# Designing a minibinder against RsfS

The target is the ribosomal silencing factor RsfS from Tissierellia.

Target sequence: MTTQEKLDIIVKSCEDKKGIDIKVLDIQGMTSIADYFVIVSGNSSTQVDALAREIDEKLSEKGEGPQNLEGKNSSRWIILDFGDIIVHVFHKDEREYYNLERLWEENQDPQEEE

Starting binder sequence: GIRVTDYRDGRTRTGTITARNVRDFLADLDEAPVPDRPAEFRDSRRRAVARLRRLFEALLARMLALQ

Modelled complex:
């Protein structure tokens, strides 16, 4: 299964479980560790568990289950590591606290492409 | 630079990860307070933090090698 096919399943799983603030970071070429990070939030511990469970189940059904799964007992920050894709499922409070978005500075919107 | 797709609006934007931001993030991971939660939560969180730290340390090393 291609990385893009796996990514599509992950995003759909997040959407199906009403994942909040889904972001996909394409980091190909910056590191050999992974090609993509996926970040998603849940409003409650139950939703965080549901998100992580859905992603795990949908990829495991295709024989592509996570190589590592960390934090699942917390229901606050769960990491699903598929090798080429690393998925972060945060409770909204942990999303705000760790603020992974501070890792990059967004360029201006497309209107400034000149 | 990296590409970031935000699925709230479906827009993809370019961004720049900087070594400074990665270093600052890593420092905050080490200093983050552990919430008053059961020991199992604290252990799971510690392992998640360790995993994330390893990933971003490798990213930082790669960025510095490309200077």
């Amino acid at each position: 299964m291609t990385t893009q096919e796996k990514l599509d399943i992950i995003v759909k799983s997040c959407e199906d479980k009403k994942g909040i603030d889904i972001k996909v970071l394409d980091i190909q070429g910056m590191t050999s560790i992974a090609d993509y990070f996926v970040i998603v939030s849940g409003n409650s511990s139950t939703q965080v568990d549901a998100l992580a469970r859905e992603i795990d189940e949908k990829l495991s059904e295709k024989g592509e289950g996570p190589q590592n799964l960390e934090g699942k007992n917390s229901s606050r920050w769960i990491i699903l590591d598929f090798g080429d894709i690393i998925v972060h499922v945060f409770h909204k409070d942990e999303r705000e606290y760790y603020n992974l978005e501070r890792l990059w500075e967004e360029n201006q919107d497309p209107q400034e492409e000149e | 630079g990296i590409r970031v797709t935000d699925y709230r609006d479906g827009r993809t934007r370019t961004g720049t990860i900087t070594a400074r931001n990665v270093r600052d993030f890593l420092a905050d991971l080490d200093e983050a307070p552990v919430p008053d939660r059961p020991a199992e939560f604290r252990d799971s969180r510690r392992r998640a933090v360790a995993r994330l730290r390893r990933l971003f340390e490798a990213l930082l090393a790669r960025m510095l090698a490309l200077q």

All structures here are computed, and every effect on binding is judged from those models rather than measured.

## Ile2→Tyr + Ile17→Lys

What is the expected effect of Ile2→Tyr + Ile17→Lys on binding?

Prediction: Expected to diminish binding greatly.

In the starting binder, Ile2 (first strand) and Ile17 (second strand) cover a hydrophobic target patch including Leu25, Leu103 and Trp104. The candidate has no reliable docked structure, perhaps because of the added bulk or charge. The starting binder remains the template, the best design so far and the basis for each candidate.

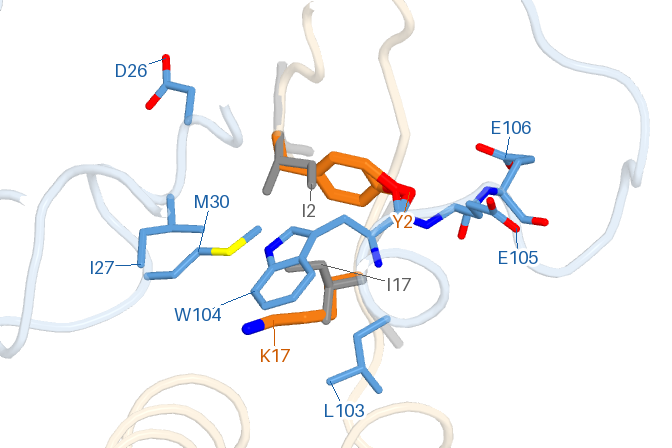
Ile2→Tyr + Ile17→Lys near target Ile27, Met30, Leu103 and Trp104, with old side chains gray, new ones orange and target residues blue. These views use one predicted model apiece and draw its polar contacts as dashes; only those that persist from model to model count as bonds in the text.

## Thr5→Val + Gly15→Arg + Pro33→Gly

What happens to binding with Thr5→Val + Gly15→Arg + Pro33→Gly?

Prediction: It likely goes up sharply.

On the binder's second strand, Gly15 only grazed the target; Arg15 lies against target Trp104 and hydrogen-bonds to its backbone, despite nearby target Lys23. Binder Val5 preserves backbone pairing with target Val24, while loop residue Gly33 loses proline's packing against target Tyr97. The arginine plausibly helps, but no replacement is isolated. This becomes the template.

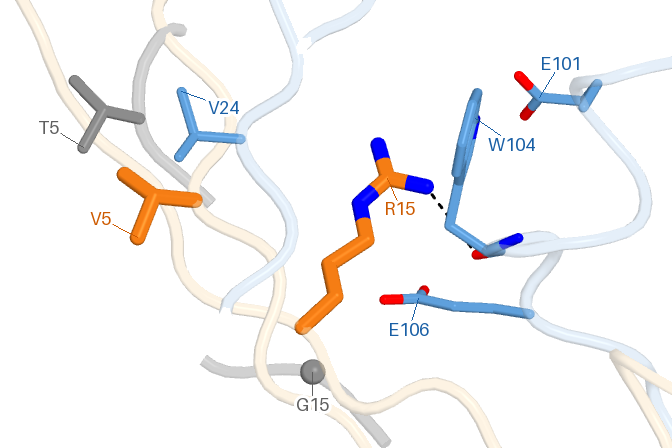
Gly15→Arg + Thr5→Val near target Trp104 and Val24, with the old binder overlaid on the new pose.

## Asp24→Leu + Arg45→Phe

Would you keep Asp24→Leu + Arg45→Phe or drop it?

Prediction: Keep it; modelled binding improves.

Arg45, on the binder's second helix, formed a salt bridge with target Glu94 but sat near positively charged target Arg76. Phe45 packs against both and against target Trp77, probably a better match for this partly aromatic surface. First-helix Leu24 touches target Arg102, as aspartate did. Both replacements enter the template.

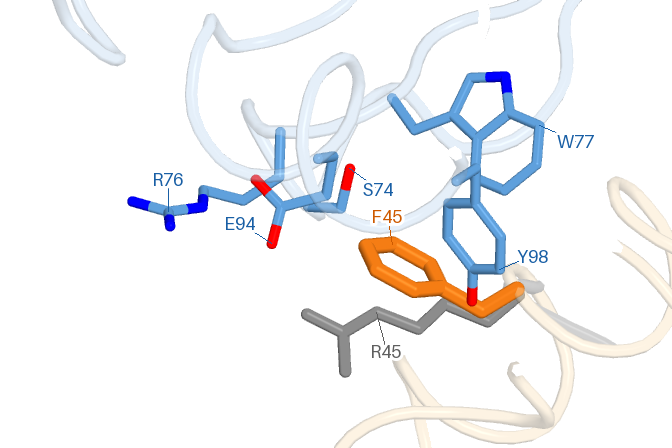
Arg45→Phe beside target Arg76, Trp77, Glu94 and Tyr98.

## Val4→Lys + Ala32→Ser

What does Val4→Lys + Ala32→Ser do to affinity for the target?

Prediction: Reduces it, in the model.

Binder Val4 rested on target Lys23 and Leu25; Lys4 leaves both, possibly repelled by the target lysine. On the binder's first helix, Ser32 keeps alanine's contact with target Tyr98 but loses Tyr97. The template stands.

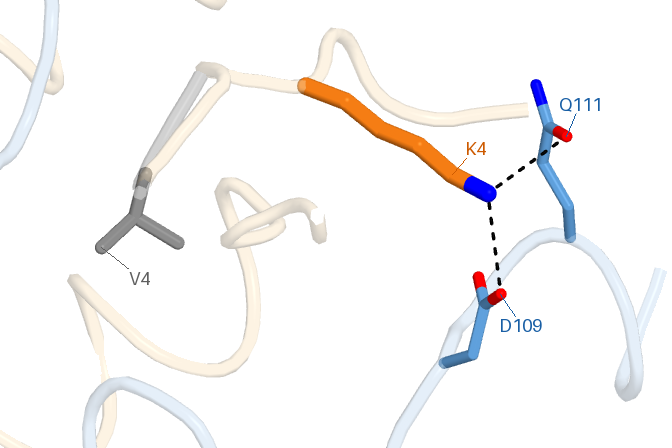
Val4→Lys with target Asp109 and Gln111, the old binder overlaid on the new pose.

## Arg37→Ile + Leu59→Ala

How is Arg37→Ile + Leu59→Ala expected to affect binding?

Prediction: Expected to have little effect.

In the binder's loop, Ile37 sheds both an unfavorable neighbor, target Arg76, and a salt bridge to target Glu94. Second-helix Ala59 largely abandons leucine's packing on target Ile27, Met30 and Thr31, though binder Leu55 now reaches Ile27. Gains and losses may cancel. The template is unchanged.

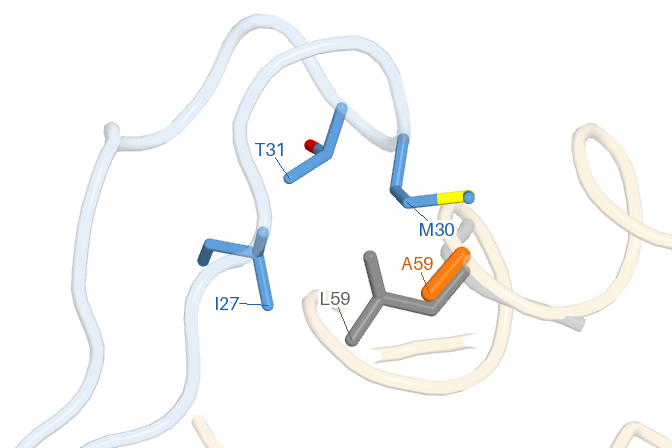
Leu59→Ala near target Ile27, Met30 and Thr31.

## Arg37→Ile + Val49→Ile

What happens to binding with Arg37→Ile + Val49→Ile?

Prediction: It likely goes up.

Binder Ile37 has no lasting target contact. Second-helix Ile49 meets target Trp77 and Tyr98 as valine did, and binder Phe45 now also reaches Tyr98. The extra carbon may tighten this cluster, though removing the arginine could contribute. This becomes the template.

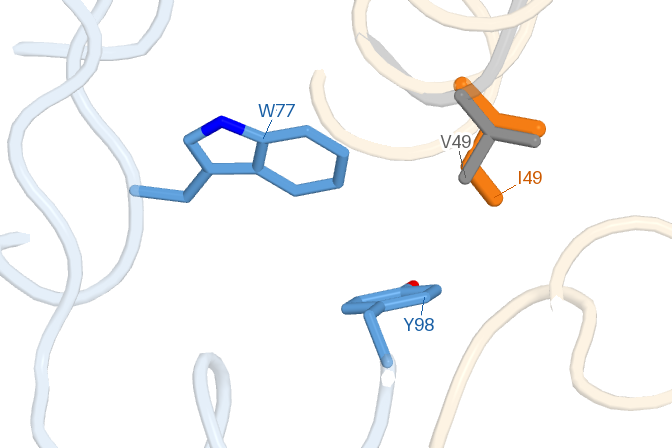
Val49→Ile against target Trp77 and Tyr98.

## Asp6→Ser + Arg15→Glu + Ala32→Ile

Would you keep Asp6→Ser + Arg15→Glu + Ala32→Ile or drop it?

Prediction: Either way; modelled binding hardly shifts.

The salt bridge to target Lys23 passes from binder position 6 to Glu15, while Ser6 hydrogen-bonds to that lysine. Glu15 still packs on target Trp104, suggesting that reach matters more than charge here. Binder Ile32 retains packing on target Tyr97 and Tyr98. We stay with the template.

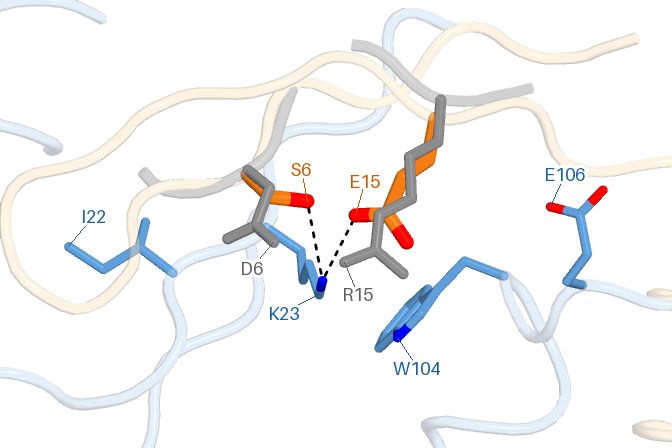
Arg15→Glu + Asp6→Ser around target Lys23 and Trp104.

## Phe41→His + Ala58→Val

What does Phe41→His + Ala58→Val do to affinity?

Prediction: Leaves it about the same in the model.

Both sit on the binder's second helix. His41 covers target Asn73 and Ser74 as phenylalanine did, so either ring seems to suit this polar spot. Val58, like alanine, only skims the target. Neither is carried forward.

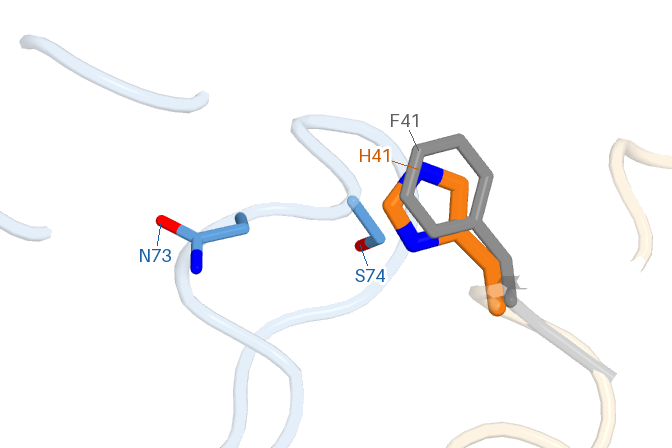
Phe41→His beside target Asn73 and Ser74.

## Arg8→His + Phe25→Trp + Pro35→His

What is the expected effect of Arg8→His + Phe25→Trp + Pro35→His?

Prediction: Expected to leave binding about level.

First-strand His8 loses the salt bridge to target Asp21. First-helix Trp25 keeps packing on target Leu100, Arg102 and Leu103 and adds hydrogen bonds to the target backbone. Loop residue His35, where proline touched target Tyr97, also hydrogen-bonds to target Glu94. These additions may merely offset the loss. The template stays.

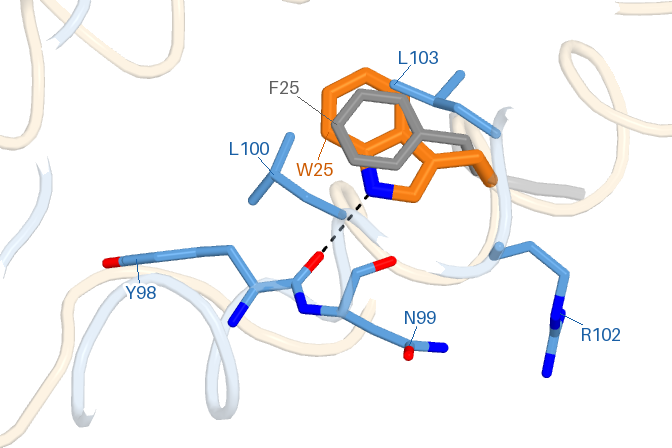
Phe25→Trp among target Tyr98, Asn99, Leu100, Arg102 and Leu103.

## Arg20→Lys + Phe45→Asp

What happens to binding with Arg20→Lys + Phe45→Asp?

Prediction: It likely goes down.

Binder Asp45 hydrogen-bonds to target Tyr98, but gives up the ring's packing and puts negative charge near target Glu94. That probably explains the decline, since first-helix position 20 scarcely engages the target with either residue. The template is retained.

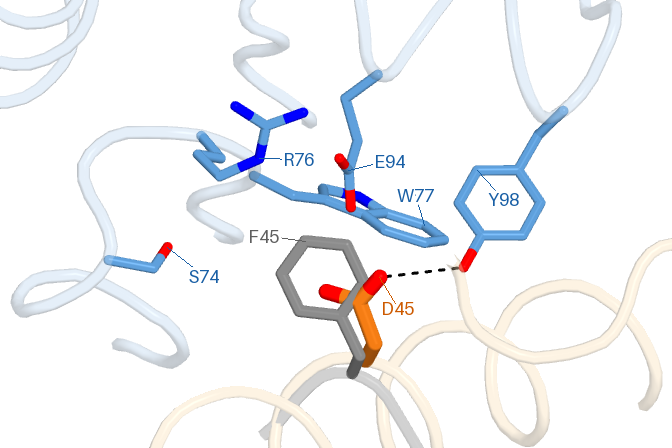
Phe45→Asp near target Arg76, Trp77, Glu94 and Tyr98.

## Ile17→Val + Val22→Glu + Leu66→Trp

Would you keep Ile17→Val + Val22→Glu + Leu66→Trp or drop it?

Prediction: Drop it; modelled binding suffers badly.

In the template, Ile17 packs on target Leu25, Leu103 and Trp104, first-helix Val22 brushes target Leu103, and second-helix Leu66 meets target Met30. The candidate cannot be placed with confidence, so contacts cannot identify the cause.

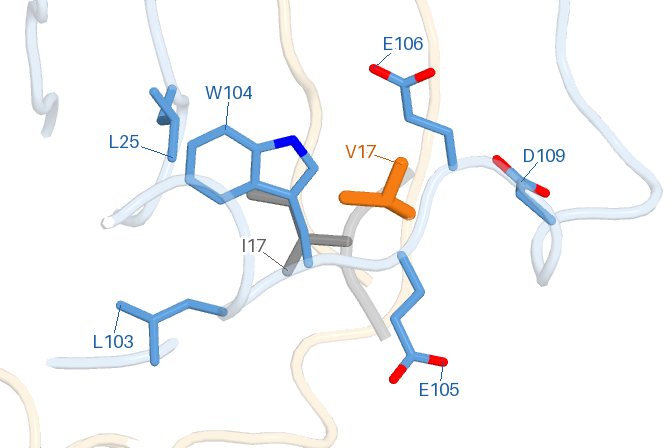
Ile17→Val near target Leu25, Leu103 and Trp104.

## Val5→Thr + Ser44→Thr + Phe45→His

What does Val5→Thr + Ser44→Thr + Phe45→His do to affinity?

Prediction: Reduces modelled affinity.

Binder His45 keeps target Trp77 and Tyr98 but loses Arg76 and Glu94, so a smaller, more polar ring may cover too little. Binder Thr5 preserves the strand pairing, and second-helix position 44 remains marginal. The template holds.

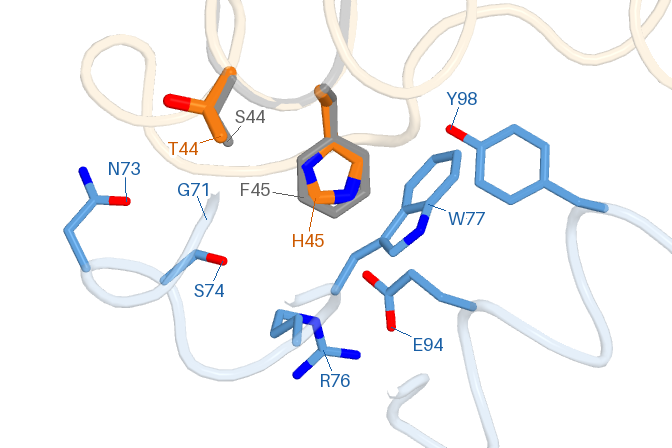
Phe45→His + Ser44→Thr near target Gly71, Arg76, Trp77, Glu94 and Tyr98.

## Ile17→Val + Leu59→Ala + Met63→Phe

How is Ile17→Val + Leu59→Ala + Met63→Phe expected to affect binding?

Prediction: Expected to diminish binding.

Binder Val17 no longer reaches target Leu25, and Ala59 again loses leucine's packing. Second-helix Phe63 gains a firmer contact with target Met30, apparently not enough to compensate. Since Ala59 appeared earlier in a neutral candidate, suspicion leans toward Val17. We keep the template.

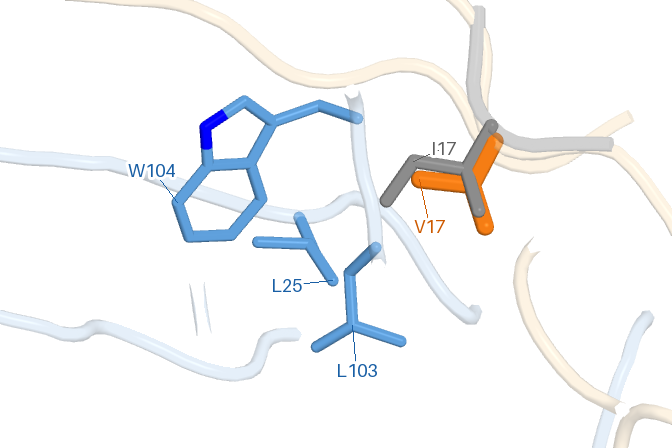
Ile17→Val with target Leu25, Leu103 and Trp104.

## Arg3→Tyr + Leu55→Ile

What happens to binding with Arg3→Tyr + Leu55→Ile?

Prediction: It likely goes down.

First-strand Tyr3 loses the backbone hydrogen bond to target Asp26, which may loosen the strand pairing. Second-helix Ile55 keeps target Ile33 and Phe37 and adds Ile27, though binder Leu59 loses target Thr31. Neither replacement is adopted.

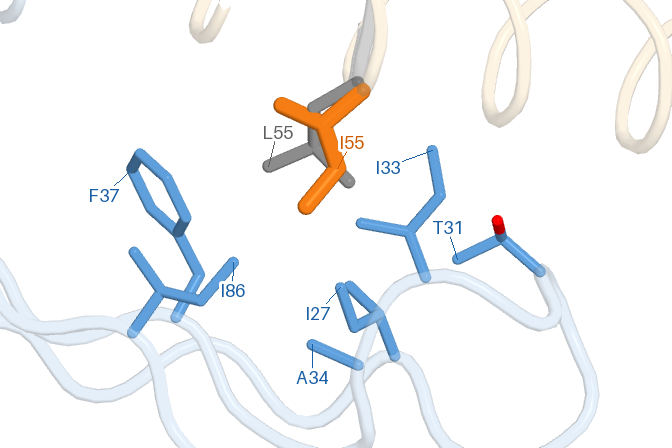
Leu55→Ile among target Ile27, Thr31, Ile33 and Phe37.

## Asp6→Glu + Gly33→Asp

Would you keep Asp6→Glu + Gly33→Asp or drop it?

Prediction: Either way; modelled binding barely moves.

Binder Glu6 preserves the salt bridge to target Lys23 but approaches negatively charged target Asp21. Binder Asp33 adds a backbone hydrogen bond to target Tyr97 while binder Ala32 loses its own, apparently an even trade. The template continues.

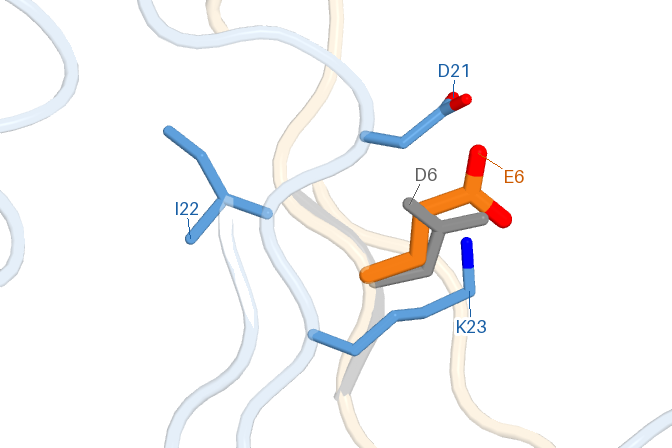
Asp6→Glu near target Asp21 and Lys23.

## Arg3→Lys + Gly33→Phe + Phe45→Met

What does Arg3→Lys + Gly33→Phe + Phe45→Met do to affinity?

Prediction: Reduces it sharply in the model.

Binder Met45 retains only target Trp77. Binder Phe33 shifts its backbone hydrogen bond from target Tyr98 to Tyr97, which binder Ala32 no longer contacts. Lys3 keeps its strand pairing, so the damage probably lies around these aromatic target residues. The template stands.

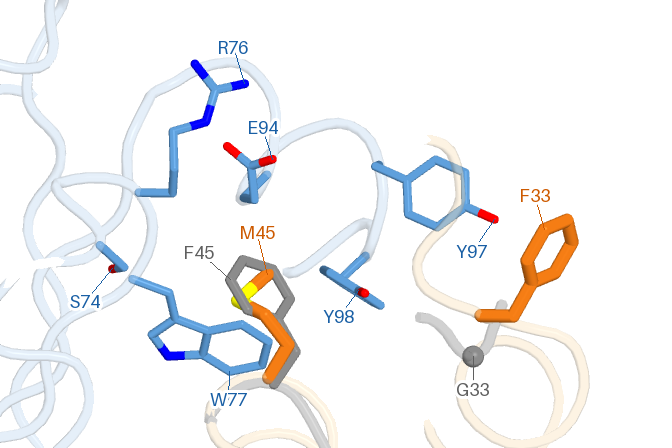
Phe45→Met + Gly33→Phe near target Trp77, Tyr97 and Tyr98.

## Phe41→Tyr + Phe45→Leu

What is the expected effect of Phe41→Tyr + Phe45→Leu?

Prediction: Expected to diminish binding.

Binder Leu45, like methionine, touches only target Trp77, suggesting that hydrophobicity cannot substitute for a broad, flat ring. Binder Tyr41 keeps target Ser74 but loses Asn73. The template is unchanged.

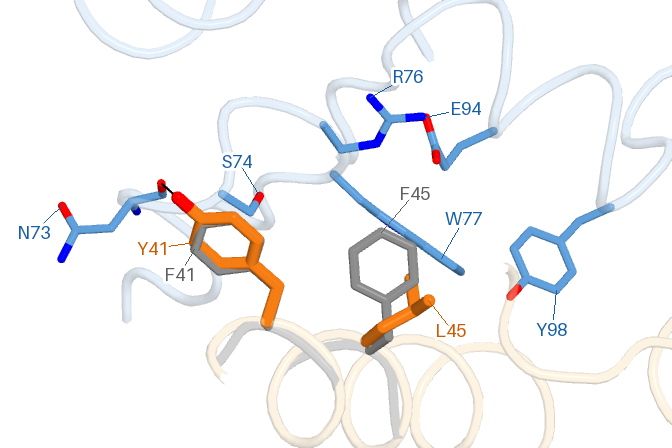
Phe45→Leu + Phe41→Tyr near target Asn73, Ser74, Trp77 and Tyr98.

## Tyr7→Gln + Leu24→Gln

What happens to binding with Tyr7→Gln + Leu24→Gln?

Prediction: It likely goes down.

First-strand Tyr7 packed on target Val11, Ile22 and Val24 and paired with the Ile22 backbone. Gln7 loses nearly all of this, the likelier cause. Binder Gln24 still touches target Arg102, although binder Phe25 no longer does. The template stays.

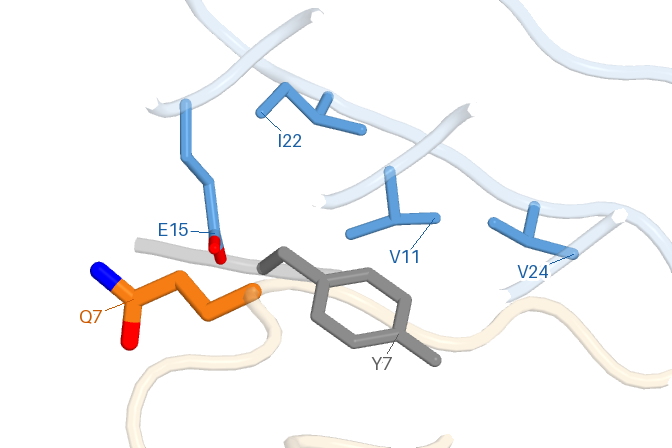
Tyr7→Gln near target Val11, Ile22 and Val24.

## What RsfS wants from a binder

The best design carries Thr5→Val + Gly15→Arg + Asp24→Leu + Pro33→Gly + Arg37→Ile + Arg45→Phe + Val49→Ile and is predicted to bind far better than the starting binder.

Final sequence: GIRVVDYRDGRTRTRTITARNVRLFLADLDEAGVPDIPAEFRDSFRRAIARLRRLFEALLARMLALQ

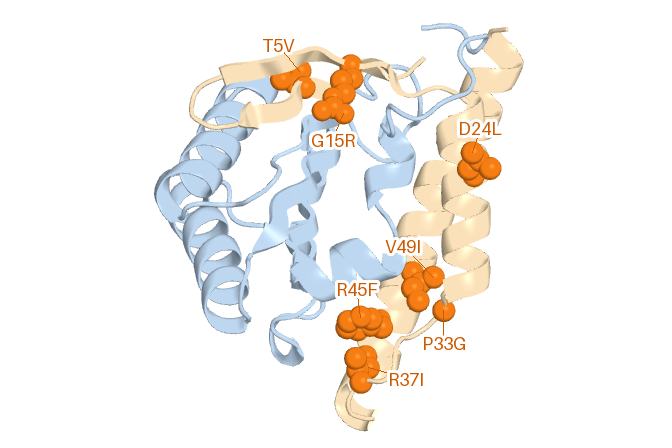
The final complex, with the target pale blue, the binder pale orange and side chains that differ from the start as orange spheres.

The predictions favor a binder strand paired through positions 3, 5 and 7 with target Asp26, Val24 and Ile22, with Tyr7 supplying a packing ring. They favor hydrophobic Ile2, Val4 and Ile17 around target Leu25, a long side chain of either charge at 15 against target Trp104, and an aromatic residue at 25 against target Leu103.

On the binder's second helix, they favor Phe45 and Ile49 against target Trp77 and Tyr98. In the model, binder Leu52, Leu55 and Phe56 also cover target Phe37.

Because replacements came in groups, individual blame is uncertain. Still, the predictions argue against shortening binder Ile17, putting lysine at 4 or 17, losing the ring at 7, or disturbing the strand pairing. Most consistently, they argue against replacing Phe45, whether with a charged, smaller aromatic or flexible hydrophobic side chain.